The target is the UPF0122 protein SCHIN_v1c09610 from Spiroplasma.

Target sequence: MSNIDKTIENNQLYDYYKNLLTEKQRSYFELYFFEDLTLQEISEEFDVSRNAVHDSINKTINILNDLESKLKIKQKNEFIKENLEKLKDNKMSISEFYDLIEGEL

Starting minibinder sequence: SSAGKSTPEDEAKDKKTTKELQKMIAKVKKDPNSPIRRLKKIAIVLQIVRFILRRYLRTGDEEETKKIAISLLEKLMA

Predicted complex (target, then binder):
Amino acid sequence: MSNIDKTIENNQLYDYYKNLLTEKQRSYFELYFFEDLTLQEISEEFDVSRNAVHDSINKTINILNDLESKLKIKQKNEFIKENLEKLKDNKMSISEFYDLIEGEL
Amino acid sequence: SSAGKSTPEDEAKDKKTTKELQKMIAKVKKDPNSPIRRLKKIAIVLQIVRFILRRYLRTGDEEETKKIAISLLEKLMA
């Protein structure tokens, strides 16, 4: 998986789970990934070490992946949206739609 | 009821179920955007697909049942 793909995946997981994170975890993640601040710049803003910022961001990424592995909210939501589009486009029957949704959710 | 035929009682029951699903959709959309809201949406999706399968098997009307399913799911997922 490319570094761009990893960044996109982490940002998508963040959107699904950010309300389960602490305010500090959200702030560091957003400043680093959305605002493109360096670890040094974030550390200066919050008066903490660069290592503390780095460790918080890595812990946040691990939490997001762990939440998705257990809850699968992103996977299930995207599966519903994808198959709803097929139903709308007449590429899927009611019975097929039911079987796919019931089997995945 | 029999396949391809619906009684007035069957149609009244389906209308009640649709209204209850619409109320659930409206309620969950007022919740803050959170994993809990998204889990509630997933649970509602299961209720919708179970309802539309039962209706389809009873009526045999796939096109009307698709319209009902799409209306409910698009509102929920919007």

Every structure and binding outcome here is a computed prediction, not a measurement.

## Candidate 1: L46M, V49I, R50P

Problem: The starting design is the first reference. On its helix 2, Leu46 touches target Glu102 and Leu105, Val49 meets target Phe97, Tyr98 and Ile101, and Arg50 forms a salt bridge with Glu102. Would the L46M, V49I, R50P variant be predicted to bind more weakly or more strongly?

Solution: Far more weakly, the prediction says. The salt bridge disappears, and proline probably disrupts the helix, though no mutation is isolated here.

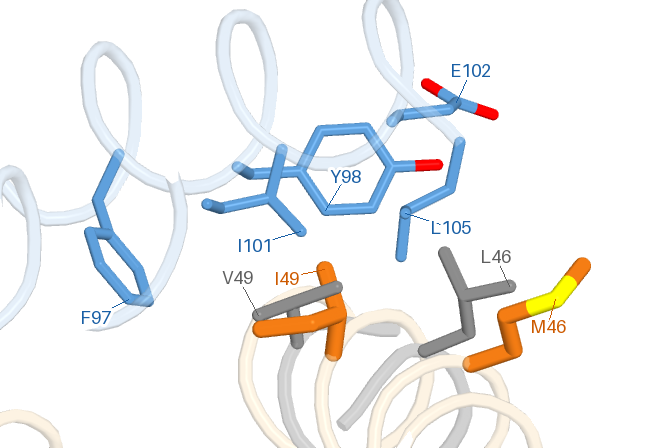
V49I and L46M near target Phe97, Tyr98 and Leu105, with old side chains gray, new ones orange and target residues blue. In every panel, a dashed line is a polar contact in that particular model; some don't hold up in repeat predictions, and the text doesn't count them.

## Candidate 2: I42F

Problem: Binder Ile42, on helix 2, rests against target Lys76 and Leu105. Does I42F deserve priority when choosing binders to make?

Solution: Yes, predicted binding rises, and this becomes the reference. Phenylalanine keeps both contacts and adds target Ile73, Asn77 and Ile80. The ring likely fills a largely nonpolar space that isoleucine only partly covers.

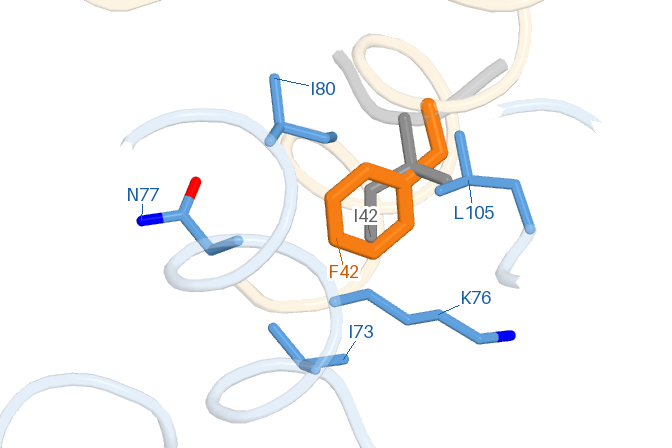
I42F among target Ile73, Lys76, Asn77, Ile80 and Leu105.

## Candidate 3: R38I, L46K, L73Y

Problem: Binder Arg38 touches target Tyr16 and Ile73, binder Leu46 meets target Glu102 and Leu105, and binder Leu73, on helix 3, meets target Leu84 and Phe97. Is the R38I, L46K, L73Y variant modelled as a stronger binder or a weaker one?

Solution: A far weaker one, as modelled. Ile38 loses target Tyr16, Lys46 trades Glu102 for a hydrogen bond to the Leu105 backbone, and Tyr73 adds target Ile80. New polar groups may suit this greasy surface poorly, but the effects cannot be separated.

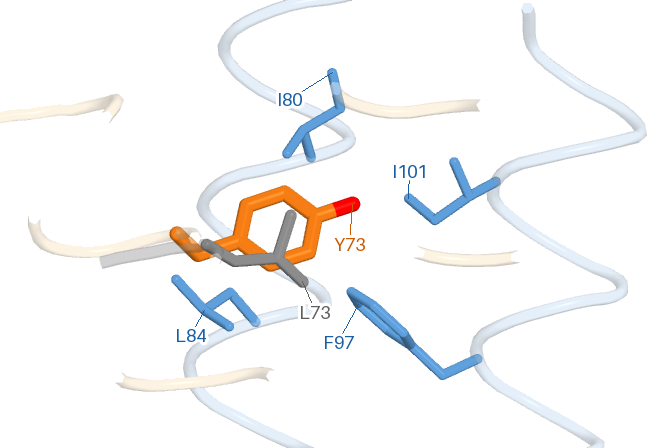
L73Y beside target Ile80, Leu84, Phe97 and Ile101.

## Candidate 4: R54K

Problem: Binder Arg54, on helix 2, has no lasting contact with the target. Does R54K strengthen predicted binding?

Solution: No, predicted binding stays about the same. Lysine keeps the positive charge and likewise stays clear of the target.

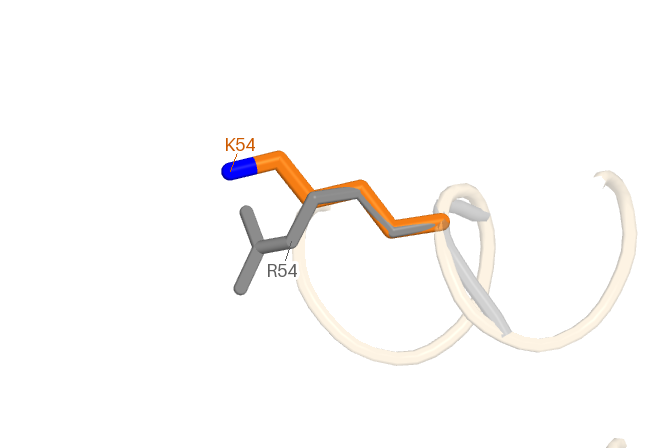
R54K, with no target residue near enough to draw.

## Candidate 5: I52N

Problem: Binder Ile52, on helix 2, leans on target Ile94. Would I52N be expected to weaken binding or strengthen it?

Solution: Weaker binding is expected. Asparagine lets go of Ile94, as does binder Thr65. A polar amide is probably a poor partner for that hydrocarbon side chain.

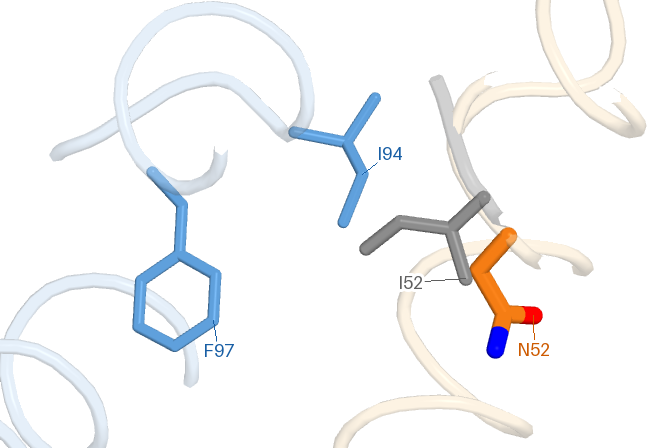
I52N near target Ile94 and Phe97.

## Candidate 6: P35V, R38N, R54K

Problem: Early in helix 2, binder Pro35 touches target Tyr17 and Leu20, and binder Arg38 touches target Tyr16 and Ile73. Binder Arg54 sits outside the interface. Should P35V, R38N and R54K together get priority?

Solution: Yes, computed binding rises, and all three join I42F in the reference. Val35 adds target Ile73, while Asn38 and binder Lys41 both hydrogen-bond to target Asn77. Binder Ser34 gains a bond to the target's Tyr16 backbone, though binder Asn33 loses one to target Asn19. Since R54K alone changes little, the gain probably comes from the new packing and hydrogen bonds around positions 35 and 38, in unknown shares.

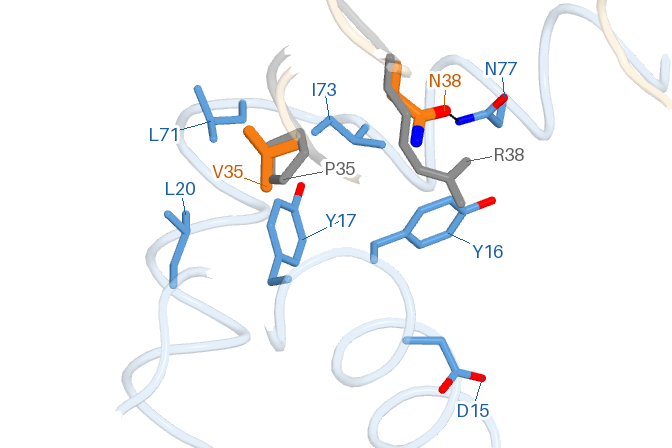
P35V and R38N near target Tyr16, Tyr17, Leu20, Ile73 and Asn77.

## Candidate 7: V49I

Problem: Binder Val49 nestles against target Phe97, Tyr98 and Ile101. Does V49I alone make a stronger predicted binder or a weaker one?

Solution: Neither; it is predicted to bind equivalently. Isoleucine keeps those contacts and reaches target Glu102, but binder Arg50 loses its salt bridge there. The changes may offset each other, or both may be minor.

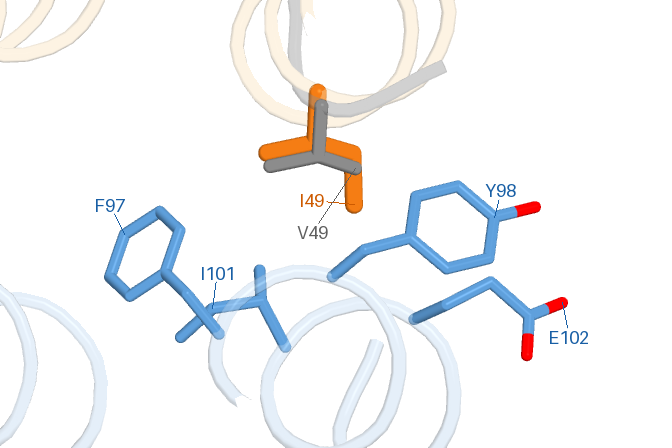
V49I against target Phe97, Tyr98, Ile101 and Glu102.

## Candidate 8: L53M, Y56L, I70V

Problem: Binder Leu53 and Tyr56, on helix 2, and Ile70, on helix 3, touch target Tyr98, Ile94 and Lys88, respectively. Do L53M, Y56L and I70V strengthen modelled binding?

Solution: No, modelled binding holds about level. Each position keeps its partner, with Met53 adding target Ser95 and Val70 adding target Leu87, while contacts with target Met92 and Ser93 slip elsewhere. These sites seem to accept various hydrophobic shapes.

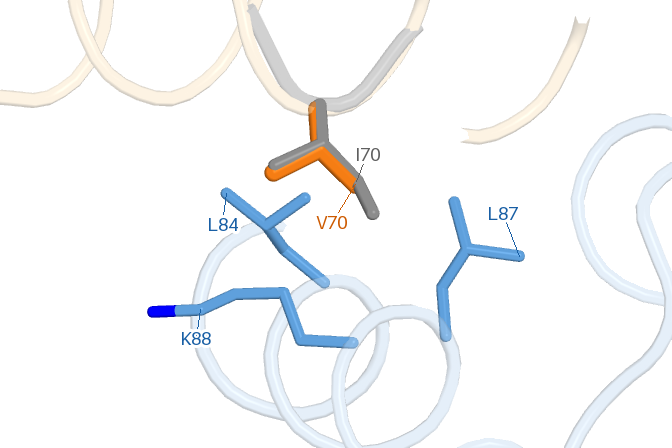
I70V beside target Leu84, Leu87 and Lys88.

## Candidate 9: F42A

Problem: Binder Phe42 spans target Ile73, Lys76, Asn77, Ile80 and Leu105. Would the F42A variant be predicted to bind more weakly than the reference, or more strongly?

Solution: More weakly, by prediction. Alanine only grazes Leu105, and binder Lys41 loses its hydrogen bond to Asn77. This supports the idea that the site needs filling.

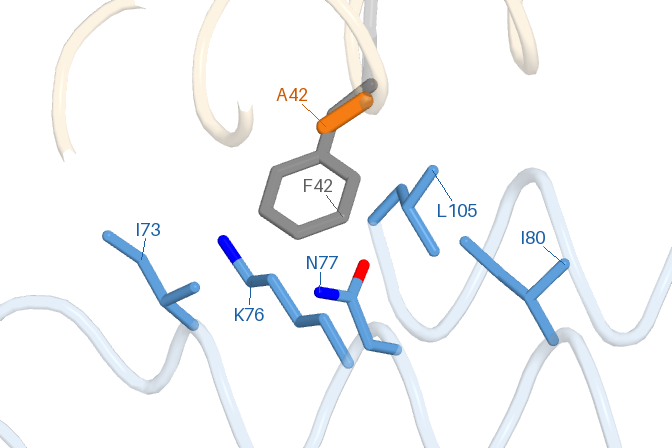
F42A among target Ile73, Lys76, Asn77, Ile80 and Leu105.

## Candidate 10: E74D

Problem: Binder Glu74, on helix 3, lies against target Lys88 and forms a salt bridge with it. Is E74D worth prioritizing?

Solution: Not particularly; expected binding is essentially unchanged. The shorter aspartate gives up the packing but keeps the salt bridge, so length seems to matter little here.

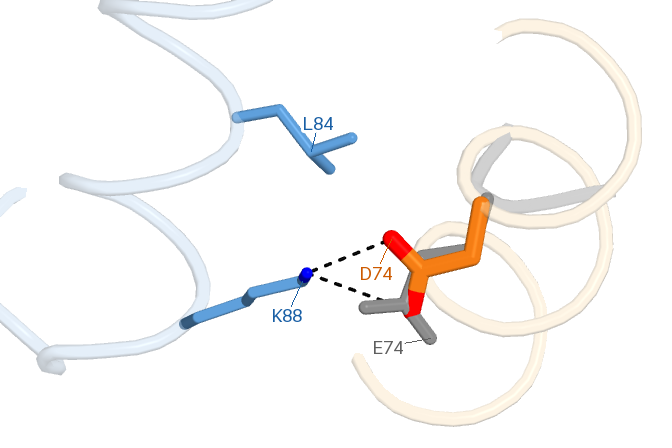
E74D near target Leu84 and Lys88.

## Candidate 11: V28A, L53M, A69L

Problem: In the binder, Val28 on helix 1 has no stable target contact, Leu53 meets target Tyr98, and Ala69 on helix 3 just brushes target Leu87. Do V28A, L53M and A69L give a stronger computed binder or a weaker one?

Solution: Neither; computed binding is comparable. Ala28 stays off the target, Met53 adds target Ser95, and Leu69 settles against target Leu87 and Phe97. Binder Lys66 loses its hydrogen bond to target Asn90, which may offset the extra packing.

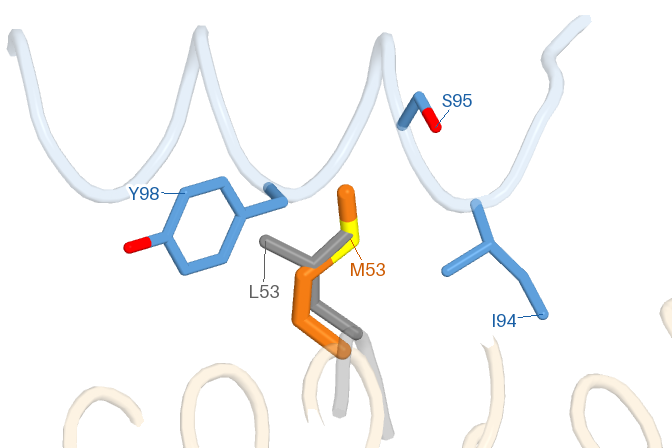
L53M beside target Ile94, Ser95 and Tyr98.

## Candidate 12: N33L, F42W, M77D

Problem: In the binder, loop residue Asn33 skims target Asn19, Phe42 sits between target Ile73, Ile80 and their neighbors, and Met77 on helix 3 touches target Asn77, Ile80 and Lys81. Do N33L, F42W and M77D strengthen predicted binding?

Solution: No, predicted binding gets much weaker. Leu33 rests on Asn19 and Trp42 hydrogen-bonds to target Asn77, but Trp42 loses Ile80 and binder Asp77 disengages. Uncovering target Ile80 is a plausible cause, though no single mutation can be blamed.

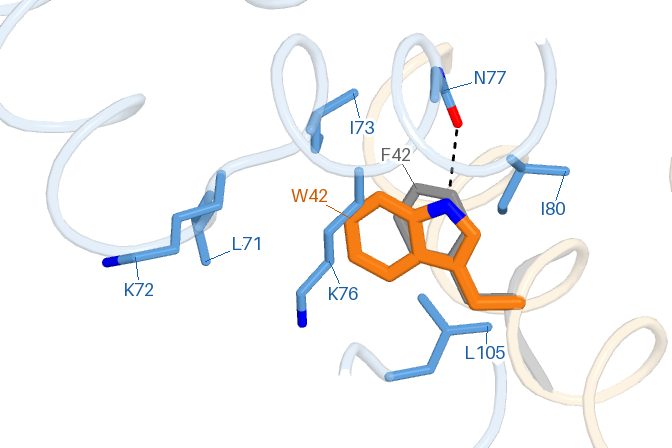
F42W near target Ile73, Lys76, Asn77, Ile80 and Leu105.

## Candidate 13: L73D

Problem: Binder Leu73 presses against target Leu84 and Phe97. Would L73D be expected to make binding weaker or stronger?

Solution: Far weaker, in the prediction. Aspartate keeps Leu84 but loses Phe97. Burying a charge among nonpolar side chains likely carries a steep cost, because it must shed water.

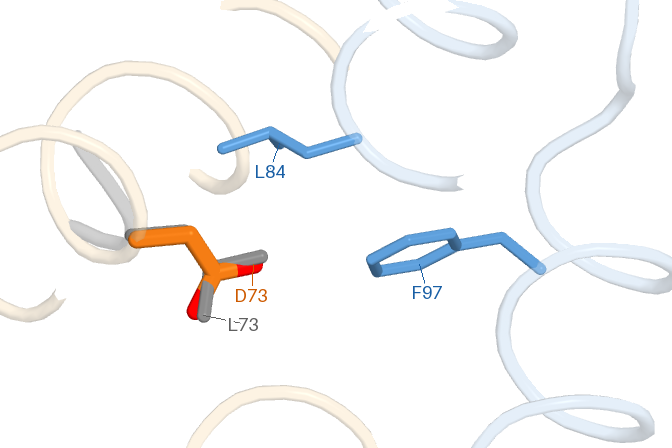
L73D beside target Leu84 and Phe97.

## Candidate 14: L73V

Problem: The reference still has Leu73 against target Leu84 and Phe97. Should L73V be a priority?

Solution: There is no particular reason; predicted binding is about unchanged. Valine also loses Phe97, while binder Ile70 picks up target Leu87. That points to charge, more than the missing contact, as aspartate's problem.

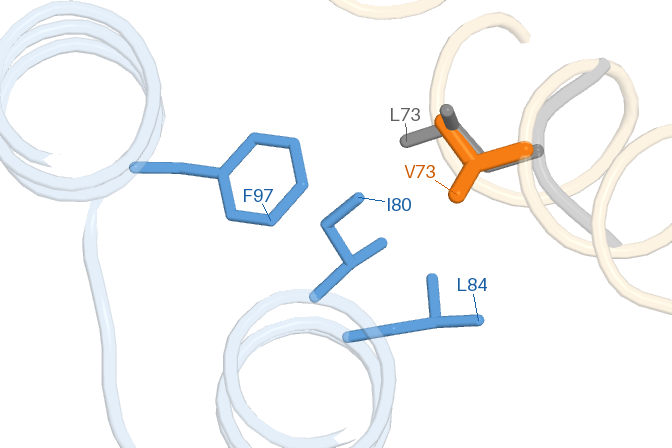
L73V near target Ile80, Leu84 and Phe97.

## Candidate 15: N33T

Problem: Binder Asn33, in the loop before helix 2, hardly reaches target Asn19. Is the N33T variant modelled as stronger or weaker?

Solution: Neither; modelled binding is equivalent. Threonine makes fuller contact with Asn19, but this peripheral spot seems to contribute little.

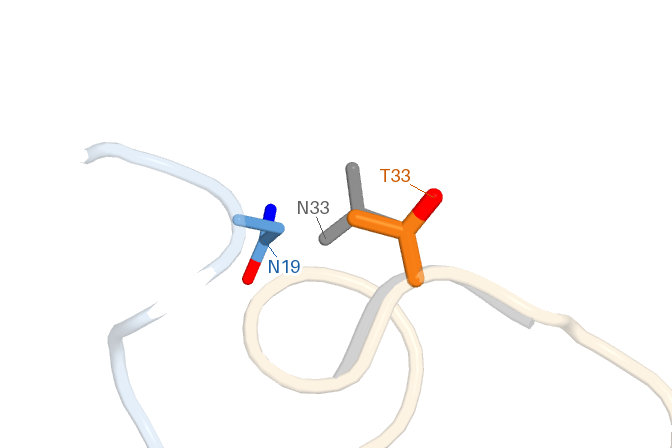
N33T beside target Asn19.

## Candidate 16: I70M

Problem: Binder Ile70 touches target Lys88. Does I70M strengthen computed binding?

Solution: No, computed binding stays about the same. Methionine adds target Leu84 and Leu87, but binder Lys66 loses its bond to the target's Met92 backbone, and binder Glu74 its packing against Lys88. Gains and losses may cancel.

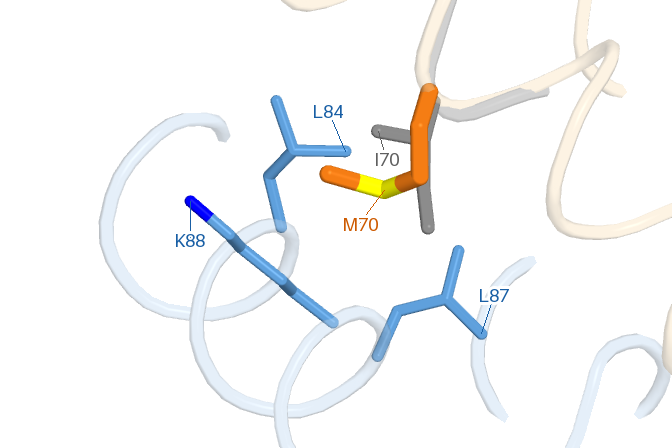
I70M against target Leu84, Leu87 and Lys88.

## What the target wants

The best design overall is candidate 6, which carries P35V, R38N, I42F and R54K and is predicted to bind far better than the start.

Final sequence: SSAGKSTPEDEAKDKKTTKELQKMIAKVKKDPNSVIRNLKKFAIVLQIVRFILKRYLRTGDEEETKKIAISLLEKLMA

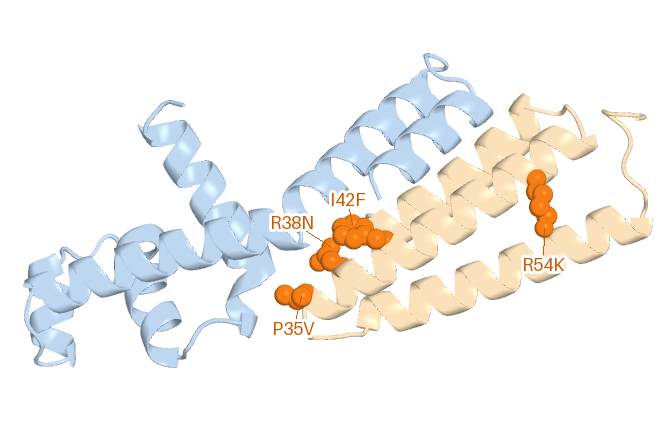
The final complex, with the target pale blue, the binder pale orange and side chains that differ from the start as orange spheres.

The predictions favor a hydrophobic face on binder helices 2 and 3. Position 42 prefers phenylalanine to isoleucine or alanine, covering target Ile73, Ile80 and Leu105. Position 52 favors a nonpolar partner for target Ile94, and position 73 takes leucine or valine against target Leu84. Binder Val45, Leu46, Val49, Leu53 and Met77 extend that face.

At one end, the predictions favor binder Val35 and Asn38 as a pair, providing packing near target Tyr17 and a hydrogen bond to target Asn77. Binder positions 33, 49, 53, 54, 70 and 74 tolerate similar side chains without gain, even when contacts are added.

They disfavor a cavity at binder position 42, a polar amide at 52 and a negative charge at 73. Proline at 50, lysine at 46 and aspartate at 77 are also suspect, although each appears only alongside other mutations.